Reading substitutions in a minibinder against an archaeal ribosomal protein

The starting design is a 66-residue, three-helix minibinder modelled against a ribosomal protein eL8/eL30/eS12/Gadd45 domain-containing protein from the TACK group. All structures are computed, and every verdict reflects a predicted interface, not a measured affinity.

Target: MKDYIRSLSDFMQVVRRTGSAEYGLRSVKKHAGSAKLIITSNDLSQKEISDLEETVKSTRAVLIKLRDIAPAELGRAVGRQHPVRALAIISLGDADLEKFLESVKDLEESGALSVARSARRR

Starting binder: NPQEEIKRLKKELEQAYLDGDKEAFEKKAEELFDAYMKALGEPASEDEKQDFLDYYRRLFKERNGQ

Modelled complex:
Amino acid sequence: MKDYIRSLSDFMQVVRRTGSAEYGLRSVKKHAGSAKLIITSNDLSQKEISDLEETVKSTRAVLIKLRDIAPAELGRAVGRQHPVRALAIISLGDADLEKFLESVKDLEESGALSVARSARRR
Amino acid sequence: NPQEEIKRLKKELEQAYLDGDKEAFEKKAEELFDAYMKALGEPASEDEKQDFLDYYRRLFKERNGQ
């Protein structure tokens, strides 16, 4: 569990230095069509999640739902000092999305998080 | 000291939350967001600020009915 938080933090440091991200559910909803990756904490309602899943269905975004991570913990992991309910990575910069997704693959299998995509990536 | 200011604002926010004082709570939440972003040294969009405020408004409403 802690190991993937470190993987997330390392990934986000590269995004923050060389790419761009939007923080908060309002921002995520506005930018979902152009997002590469959307990450949610454990506090979104079923309706909020369903709305995001519907939006992402027709995009290239990968959606990761963190089942054990509260907004305060997600915020700290992604470089904020305040609670973050969701964030969207708009530009990866030098960050390697597929390497990050591989690093959390075992956790998806165990149910600690879920990953949704609309198409296979190369 | 930015971290001492954040610590103070968090305590004041908590007090307003426990008192059920909505006006003070929202004022302190906004001040706290501004203090966080100042300490971080990054600009914040109005949307990020509103998401922050919505998070705390929800907490206030869940406890105080407002």
């Amino acid at each position: 569990m802690k190991d993937y938080i470190r993987s997330l933090s390392d990934f986000m440091q590269v995004v923050r230095r060389t790419g761009s991200a939007e923080y908060g559910l309002r921002s995520v909803k506005k930018h979902a069509g152009s997002a590469k990756l959307i990450i949610t904490s454990n506090d979104l309602s079923q309706k909020e999640i369903s709305d995001l899943e519907e939006t992402v269905k027709s995009t290239r975004a990968v959606l990761i739902k963190l089942r054990d991570i509260a907004p305060a913990e997600l915020g700290r992991a992604v470089g904020r000092q305040h609670p973050v309910r969701a964030l969207a990575i708009i530009s990866l910069g030098d960050a390697d999305l597929e390497k990050f997704l591989e690093s959390v693959k075992d956790l998806e299998e165990s149910g600690a998080l879920s990953v949704a995509r609309s198409a296979r990536r190369r | 000291n930015p971290q001492e200011e954040i610590k103070r604002l968090k305590k004041e926010l908590e007090q307003a939350y426990l008192d059920g004082d909505k006006e003070a709570f929202e004022k302190k939440a906004e001040e706290l967001f501004d203090a966080y972003m100042k300490a971080l040294g990054e600009p914040a969009s109005e949307d990020e600020k509103q998401d922050f405020l919505d998070y705390y408004r929800r907490l206030f409403k869940e406890r105080n009915g407002q």

The binder's second helix lays Phe33, Tyr36 and Leu40 along a target loop bearing Arg80, Gln81 and His82. Its third helix sets Asp51 against the backbone of target Leu25, Arg26 and Ser27, while its Glu48 engages target Tyr23, Arg80 and His82. Each step modifies the running best, initially this design.

Problem: What is E4D predicted to do to binding?

Solution: Nothing notable. This first-helix position makes no lasting target contact with either acid, and the starting design stays.

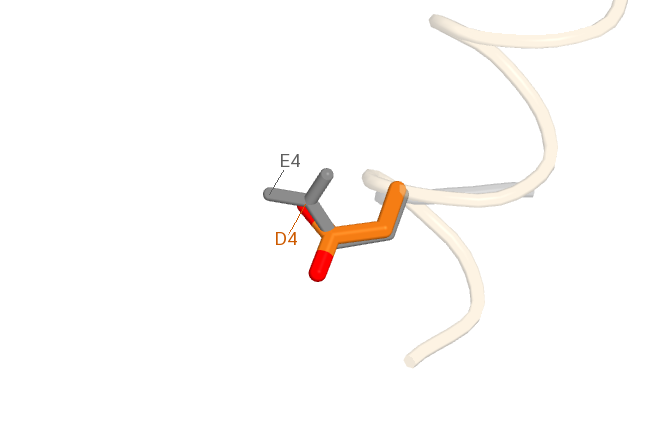
E4D has no target residue close enough to draw; close-ups show old side chains in gray, new ones in orange and target residues in blue. These views use one predicted model apiece and draw its polar contacts as dashes; the discussion ignores those that don't recur across predictions.

Problem: Label A39L+L40N+D54W as a predicted gain, loss or neutral change.

Solution: Neutral, so it is not kept. In the second helix, residue 39 still only grazes target Gln81, while Asn40 retains leucine's contact with target Arg80 and adds a hydrogen bond to its backbone. In the third, Trp54 rests against target Arg85, and binder positions 54 and 51 both lose salt bridges to target Arg26. Gains and losses may cancel.

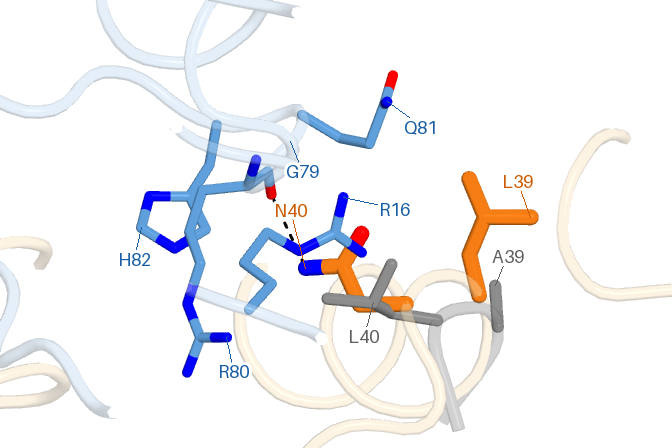
L40N and A39L near target Arg80, Gln81 and His82.

Problem: Does S45N render the binder less effective in the model?

Solution: No, about equally effective, and it is left behind. The loop serine only brushes target Glu22 and Ser27. Asparagine hydrogen-bonds to Glu22, while binder Glu42 loses its salt bridge to target Arg16.

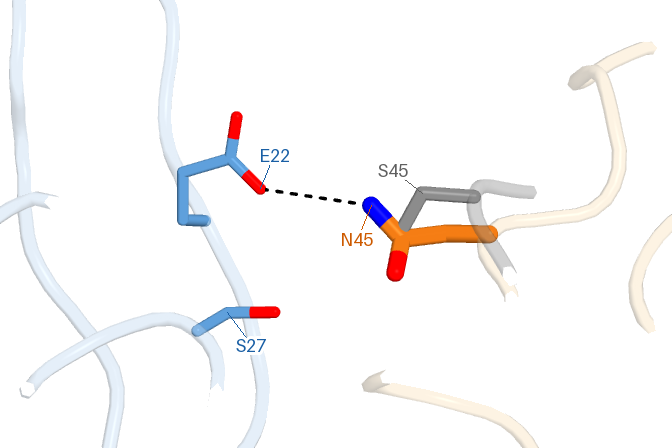
S45N with target Glu22 and Ser27.

Problem: What does N1S+A29L+D47L do to predicted binding?

Solution: It strengthens binding and becomes the running best. Positions 1 and 29 have no persistent target contact. In the third helix, Leu47 trades aspartate's salt bridge with target Lys30 for packing against both Arg26 and Lys30, whose long carbon stems can accommodate a nonpolar neighbour. Binder Glu48 also settles against target His82. Leu47 is a plausible contributor, but is not tested alone.

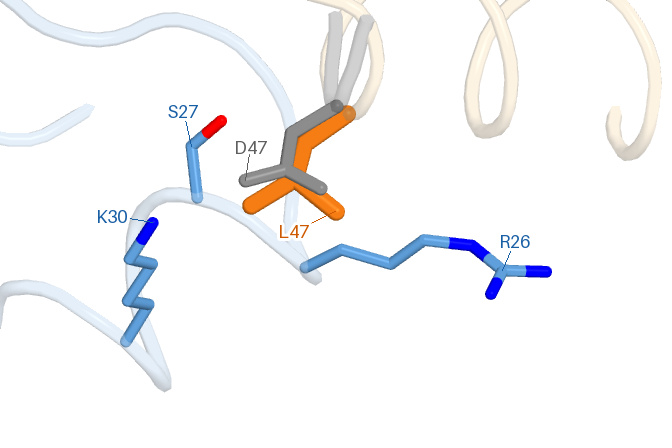
D47L with target Arg26, Ser27 and Lys30.

Problem: Is E42N+P43D+Y56F a computed gain, a loss or neutral?

Solution: A loss. In the binder's loop, Asn42 lacks glutamate's salt bridges to target Arg16 and Arg80, and the change at 43 removes a backbone hydrogen bond to Arg80. Third-helix Phe56 meets target Pro83 as tyrosine does. Replacing proline may loosen the loop, though no single substitution can be blamed.

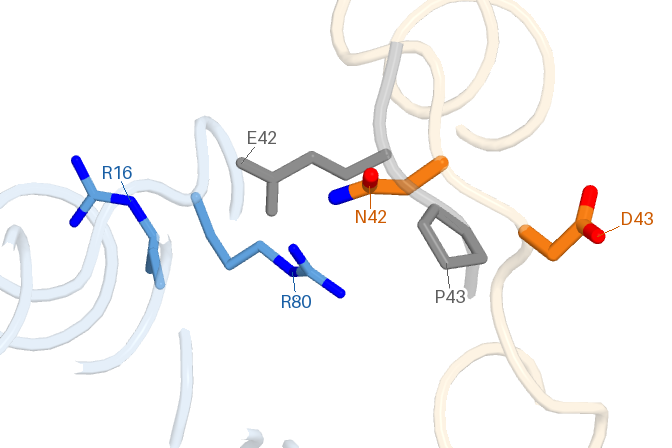
E42N and P43D with target Arg16 and Arg80.

Problem: Is E14K expected to make the binder less effective?

Solution: No, about equally effective, and the running best stands. Neither charge at this first-helix position steadily contacts the target.

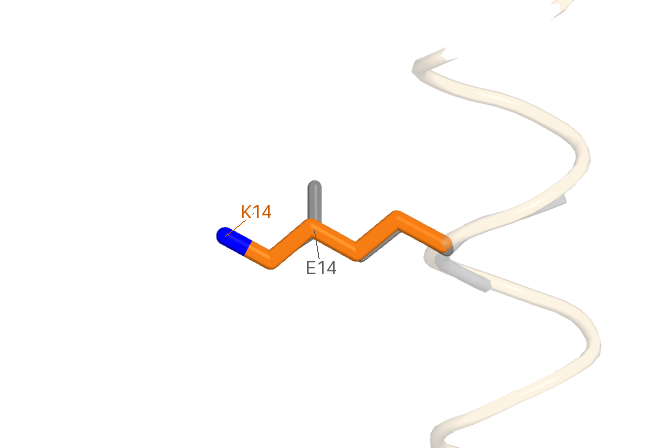
E14K, with no target residue near enough to show.

Problem: How does I6K+E42P+Y56M affect modelled binding?

Solution: It weakens binding. First-helix Lys6 turns a glancing contact with target Gln81 into a hydrogen bond, but Pro42 forms neither of glutamate's salt bridges, and Met56 only skims target Pro83. Binder Asp51 loses its bridge to target Arg26, despite some new packing nearby. Losing an aromatic ring against proline may contribute.

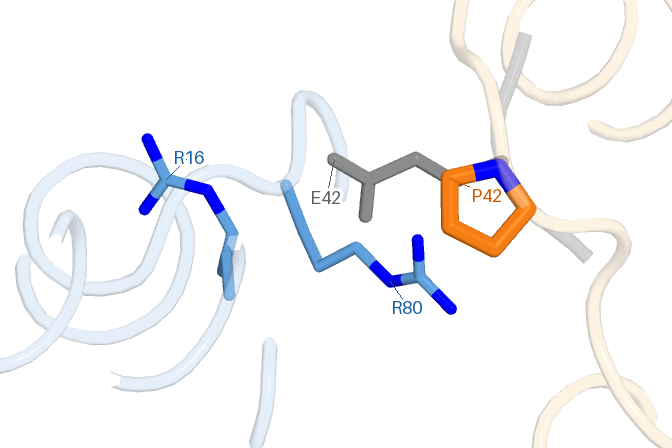
E42P with target Arg16 and Arg80.

Problem: Classify the prediction for Y17F+A24T+F33W as gain, loss or neutral.

Solution: Gain, and all three substitutions carry forward. Binder positions 17 and 24 stay clear of the target. Second-helix Trp33 lies against target His82 as phenylalanine does, perhaps offering a broader surface. Binder Asp51 gains packing with target Leu25 and gives up its packing and salt bridge with Arg26. The credit cannot be divided.

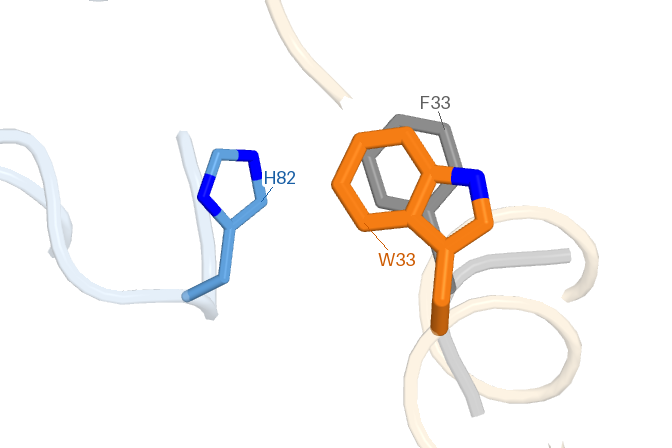
F33W with target His82.

Problem: Does Y36T leave the binder less effective in the prediction?

Solution: Yes, less effective. Tyrosine in the second helix covers target Gln81 and His82, whereas threonine scarcely reaches Gln81 and misses His82. The ring's reach appears to matter.

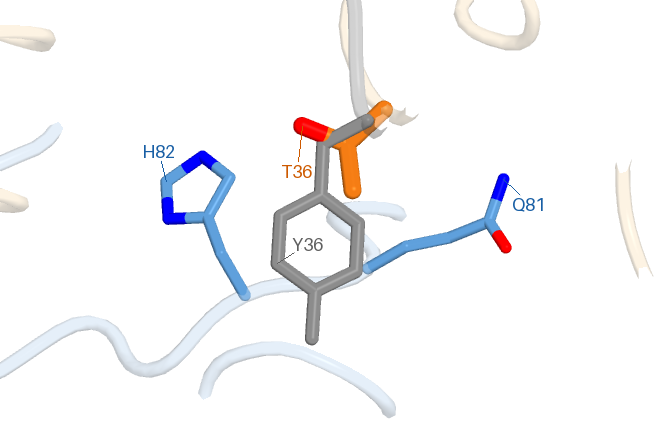
Y36T with target Gln81 and His82.

Problem: What is W33Y+Q50Y+R58N predicted to do to binding?

Solution: It weakens binding. Tyr33 keeps only a faint contact with target His82. In the third helix, Tyr50 leans on target Arg26 as glutamine does. Asn58 loses arginine's salt bridge to target Asp43, along with its like-charge proximity to target Arg85. New packing elsewhere apparently fails to compensate, though the individual costs are unknown.

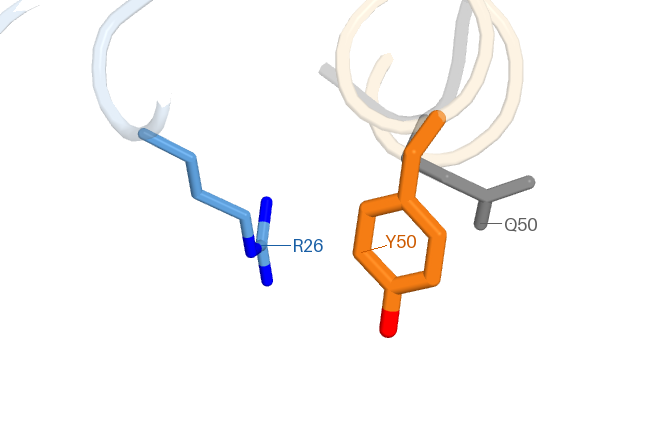
Q50Y with target Arg26.

Problem: Label A39I+E48W+D51W as a predicted gain, loss or neutral change.

Solution: A large loss. The variant cannot be placed reliably, so its contacts are unknown. Ala39 is marginal in the running best, but Glu48 bonds to target Arg80 and His82, and Asp51 to the backbone of target Leu25 and Arg26. Tryptophans probably crowd these sites and cannot replace the carboxylates.

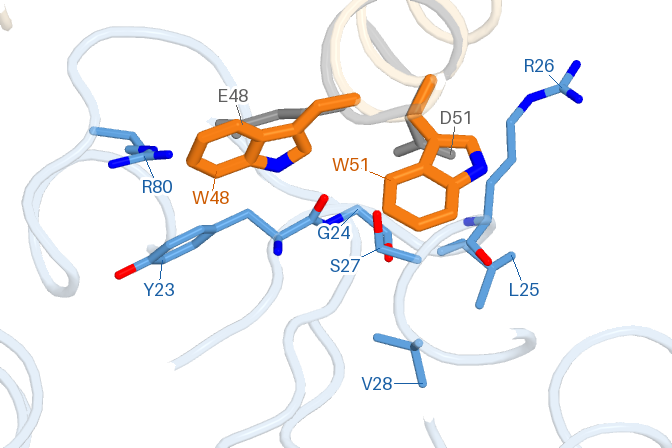
E48W and D51W, laid onto the earlier design's pose, with target Tyr23 through Val28 and Arg80.

Problem: Is the binder expected to be less effective with Y36S?

Solution: Yes, less effective. Serine retains contact with target Gln81, which binder Ala39 now also meets, but loses target His82. As with threonine, a hydroxyl without the ring seems insufficient.

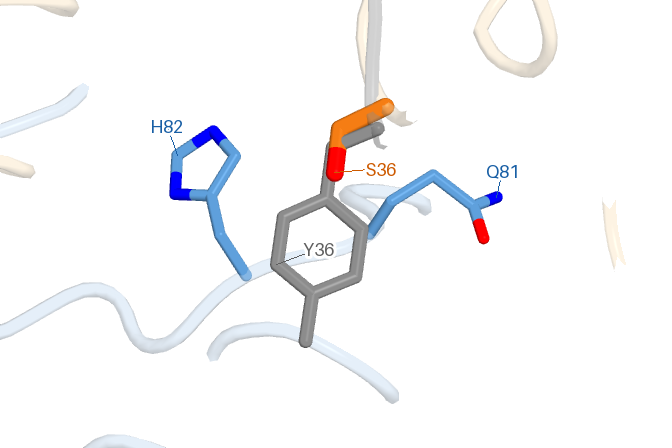
Y36S with target Gln81 and His82.

Problem: What does A39S+E42R+Q50F do to computed binding?

Solution: It weakens binding. Ser39 hydrogen-bonds to target Gln81, Phe50 preserves contact with target Arg26, and Arg42 leaves glutamate's partners without finding another. Binder Asp51 shifts its packing from target Leu25 to Arg26, regaining that salt bridge, while binder Arg58 loses its bridge to target Asp43. These contacts do not single out a cause.

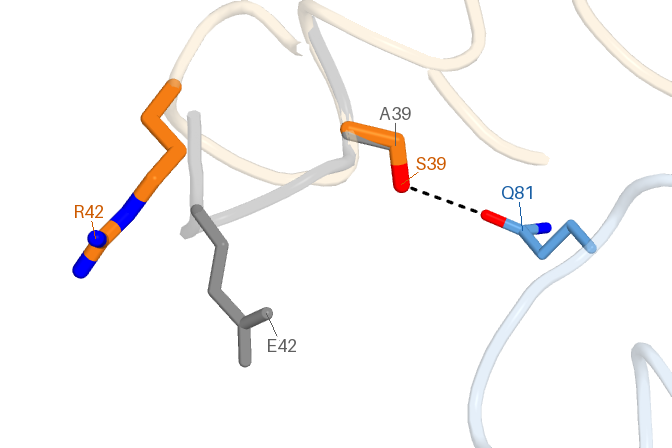
E42R and A39S with target Gln81, the old binder laid onto the new pose.

Problem: Is D51K a modelled gain, a loss or neutral?

Solution: A large loss, with no dependable placement on the target. Aspartate fits against target Gly24 and Leu25, where its short carboxylate can accept hydrogen bonds from backbone amides at the start of a helix. Lysine cannot accept them, which likely explains why this substitution alone is so costly.

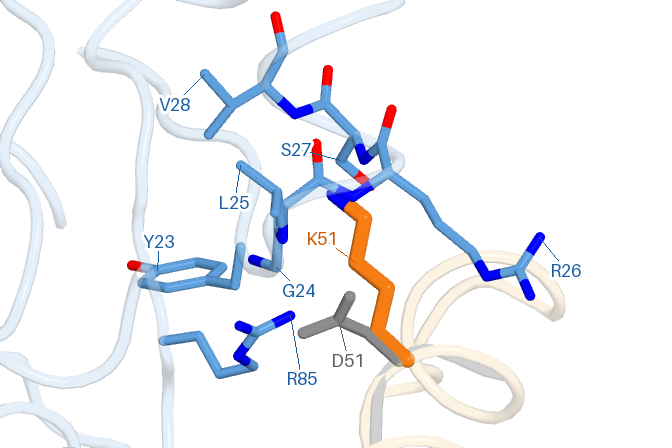
D51K, laid onto the earlier design's pose, with target Tyr23 through Val28 and Arg85.

Problem: Does D51H+F52L+R58M make the binder less effective in the model?

Solution: Yes, much less effective, and its position is uncertain. The substitutions remove three third-helix side chains: the aspartate that bonds to target backbone, the phenylalanine against target His82 and the arginine paired with target Asp43. Given D51K, losing the aspartate could suffice.

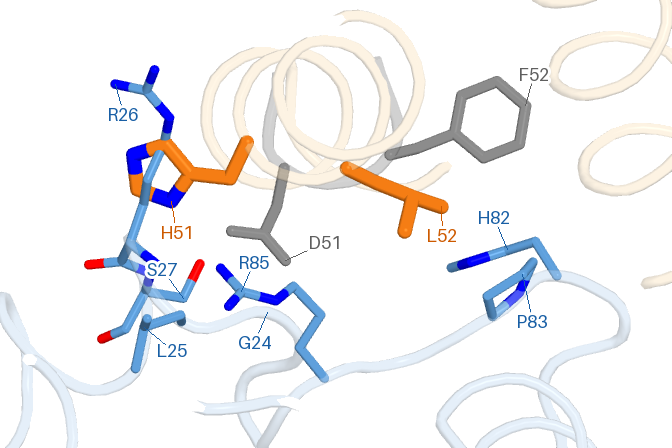
D51H and F52L, laid onto the earlier design's pose, with target Gly24 through Ser27, His82, Pro83 and Arg85.

Problem: What is E42K predicted to do to binding?

Solution: It strengthens binding and becomes the running best. Loop residue Lys42 gives up the salt bridges to target Arg16 and Arg80 and makes no stable contact, so the contacts do not explain the gain. Those bridges appear dispensable, suggesting that the earlier losses involving position 42 arise from companion substitutions or the particular replacements.

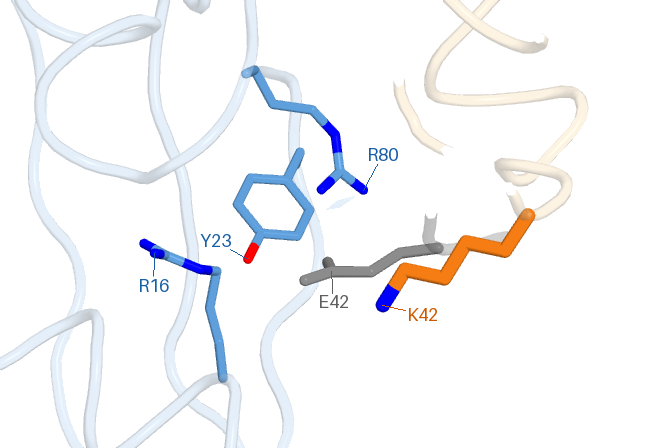
E42K with target Arg16, Tyr23 and Arg80.

Problem: Label the prediction for D54L as gain, loss or neutral.

Solution: Loss. Third-helix Leu54 drops the salt bridge to target Arg26 and finds no partner. Binder Asp51 turns from target Leu25 to Arg26, binder Gln50 loses Arg26, and binder Arg58 leaves target Asp43. The neutral variant containing Trp54 also lacks the bridge but touches target Arg85, so the cost may lie in losing it without compensation.

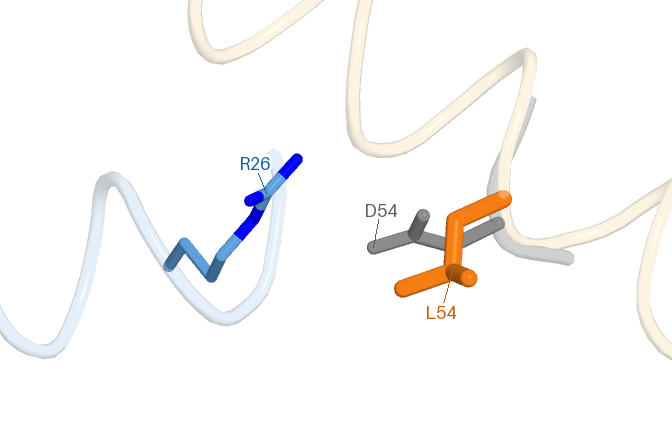
D54L with target Arg26.

The best design overall carries N1S+Y17F+A24T+A29L+F33W+E42K+D47L. Its modelled interface is confident, and its predicted binding is far better than the starting design's.

Final binder: SPQEEIKRLKKELEQAFLDGDKETFEKKLEELWDAYMKALGKPASELEKQDFLDYYRRLFKERNGQ

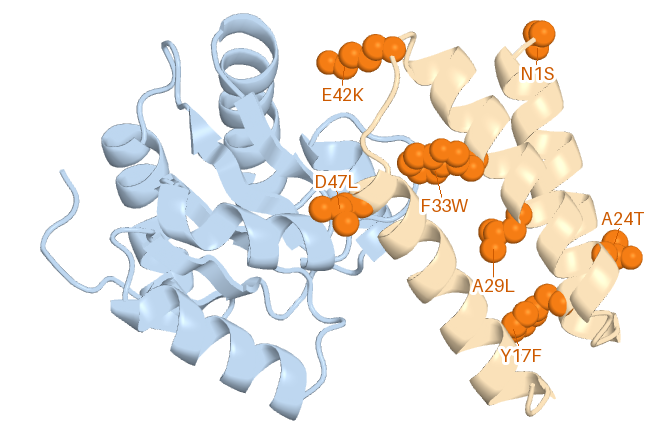
The final complex, with the target pale blue, the binder pale orange and side chains differing from the start as orange spheres.

Above all, the predictions favor a short acid at binder position 51, against the backbone around target Leu25. Every variant replacing it fares far worse. They also favor aromatic cover for target Gln81 and His82, most clearly from binder Tyr36, with Trp33 and Phe52 alongside. Binder Asp54 suits target Arg26, and nonpolar Leu47 suits the stems of target Arg26 and Lys30.

The favored design also retains Glu48 against target Arg80 and His82, Tyr55 and Tyr56 against target Pro83, and Arg58 against target Asp43, although none is tested alone. Lysine is preferred to glutamate at binder position 42, for unclear reasons. The predictions argue against bulky or positive side chains at binder position 51, small ones at 36 and leucine at 54, and against assuming that every salt bridge helps.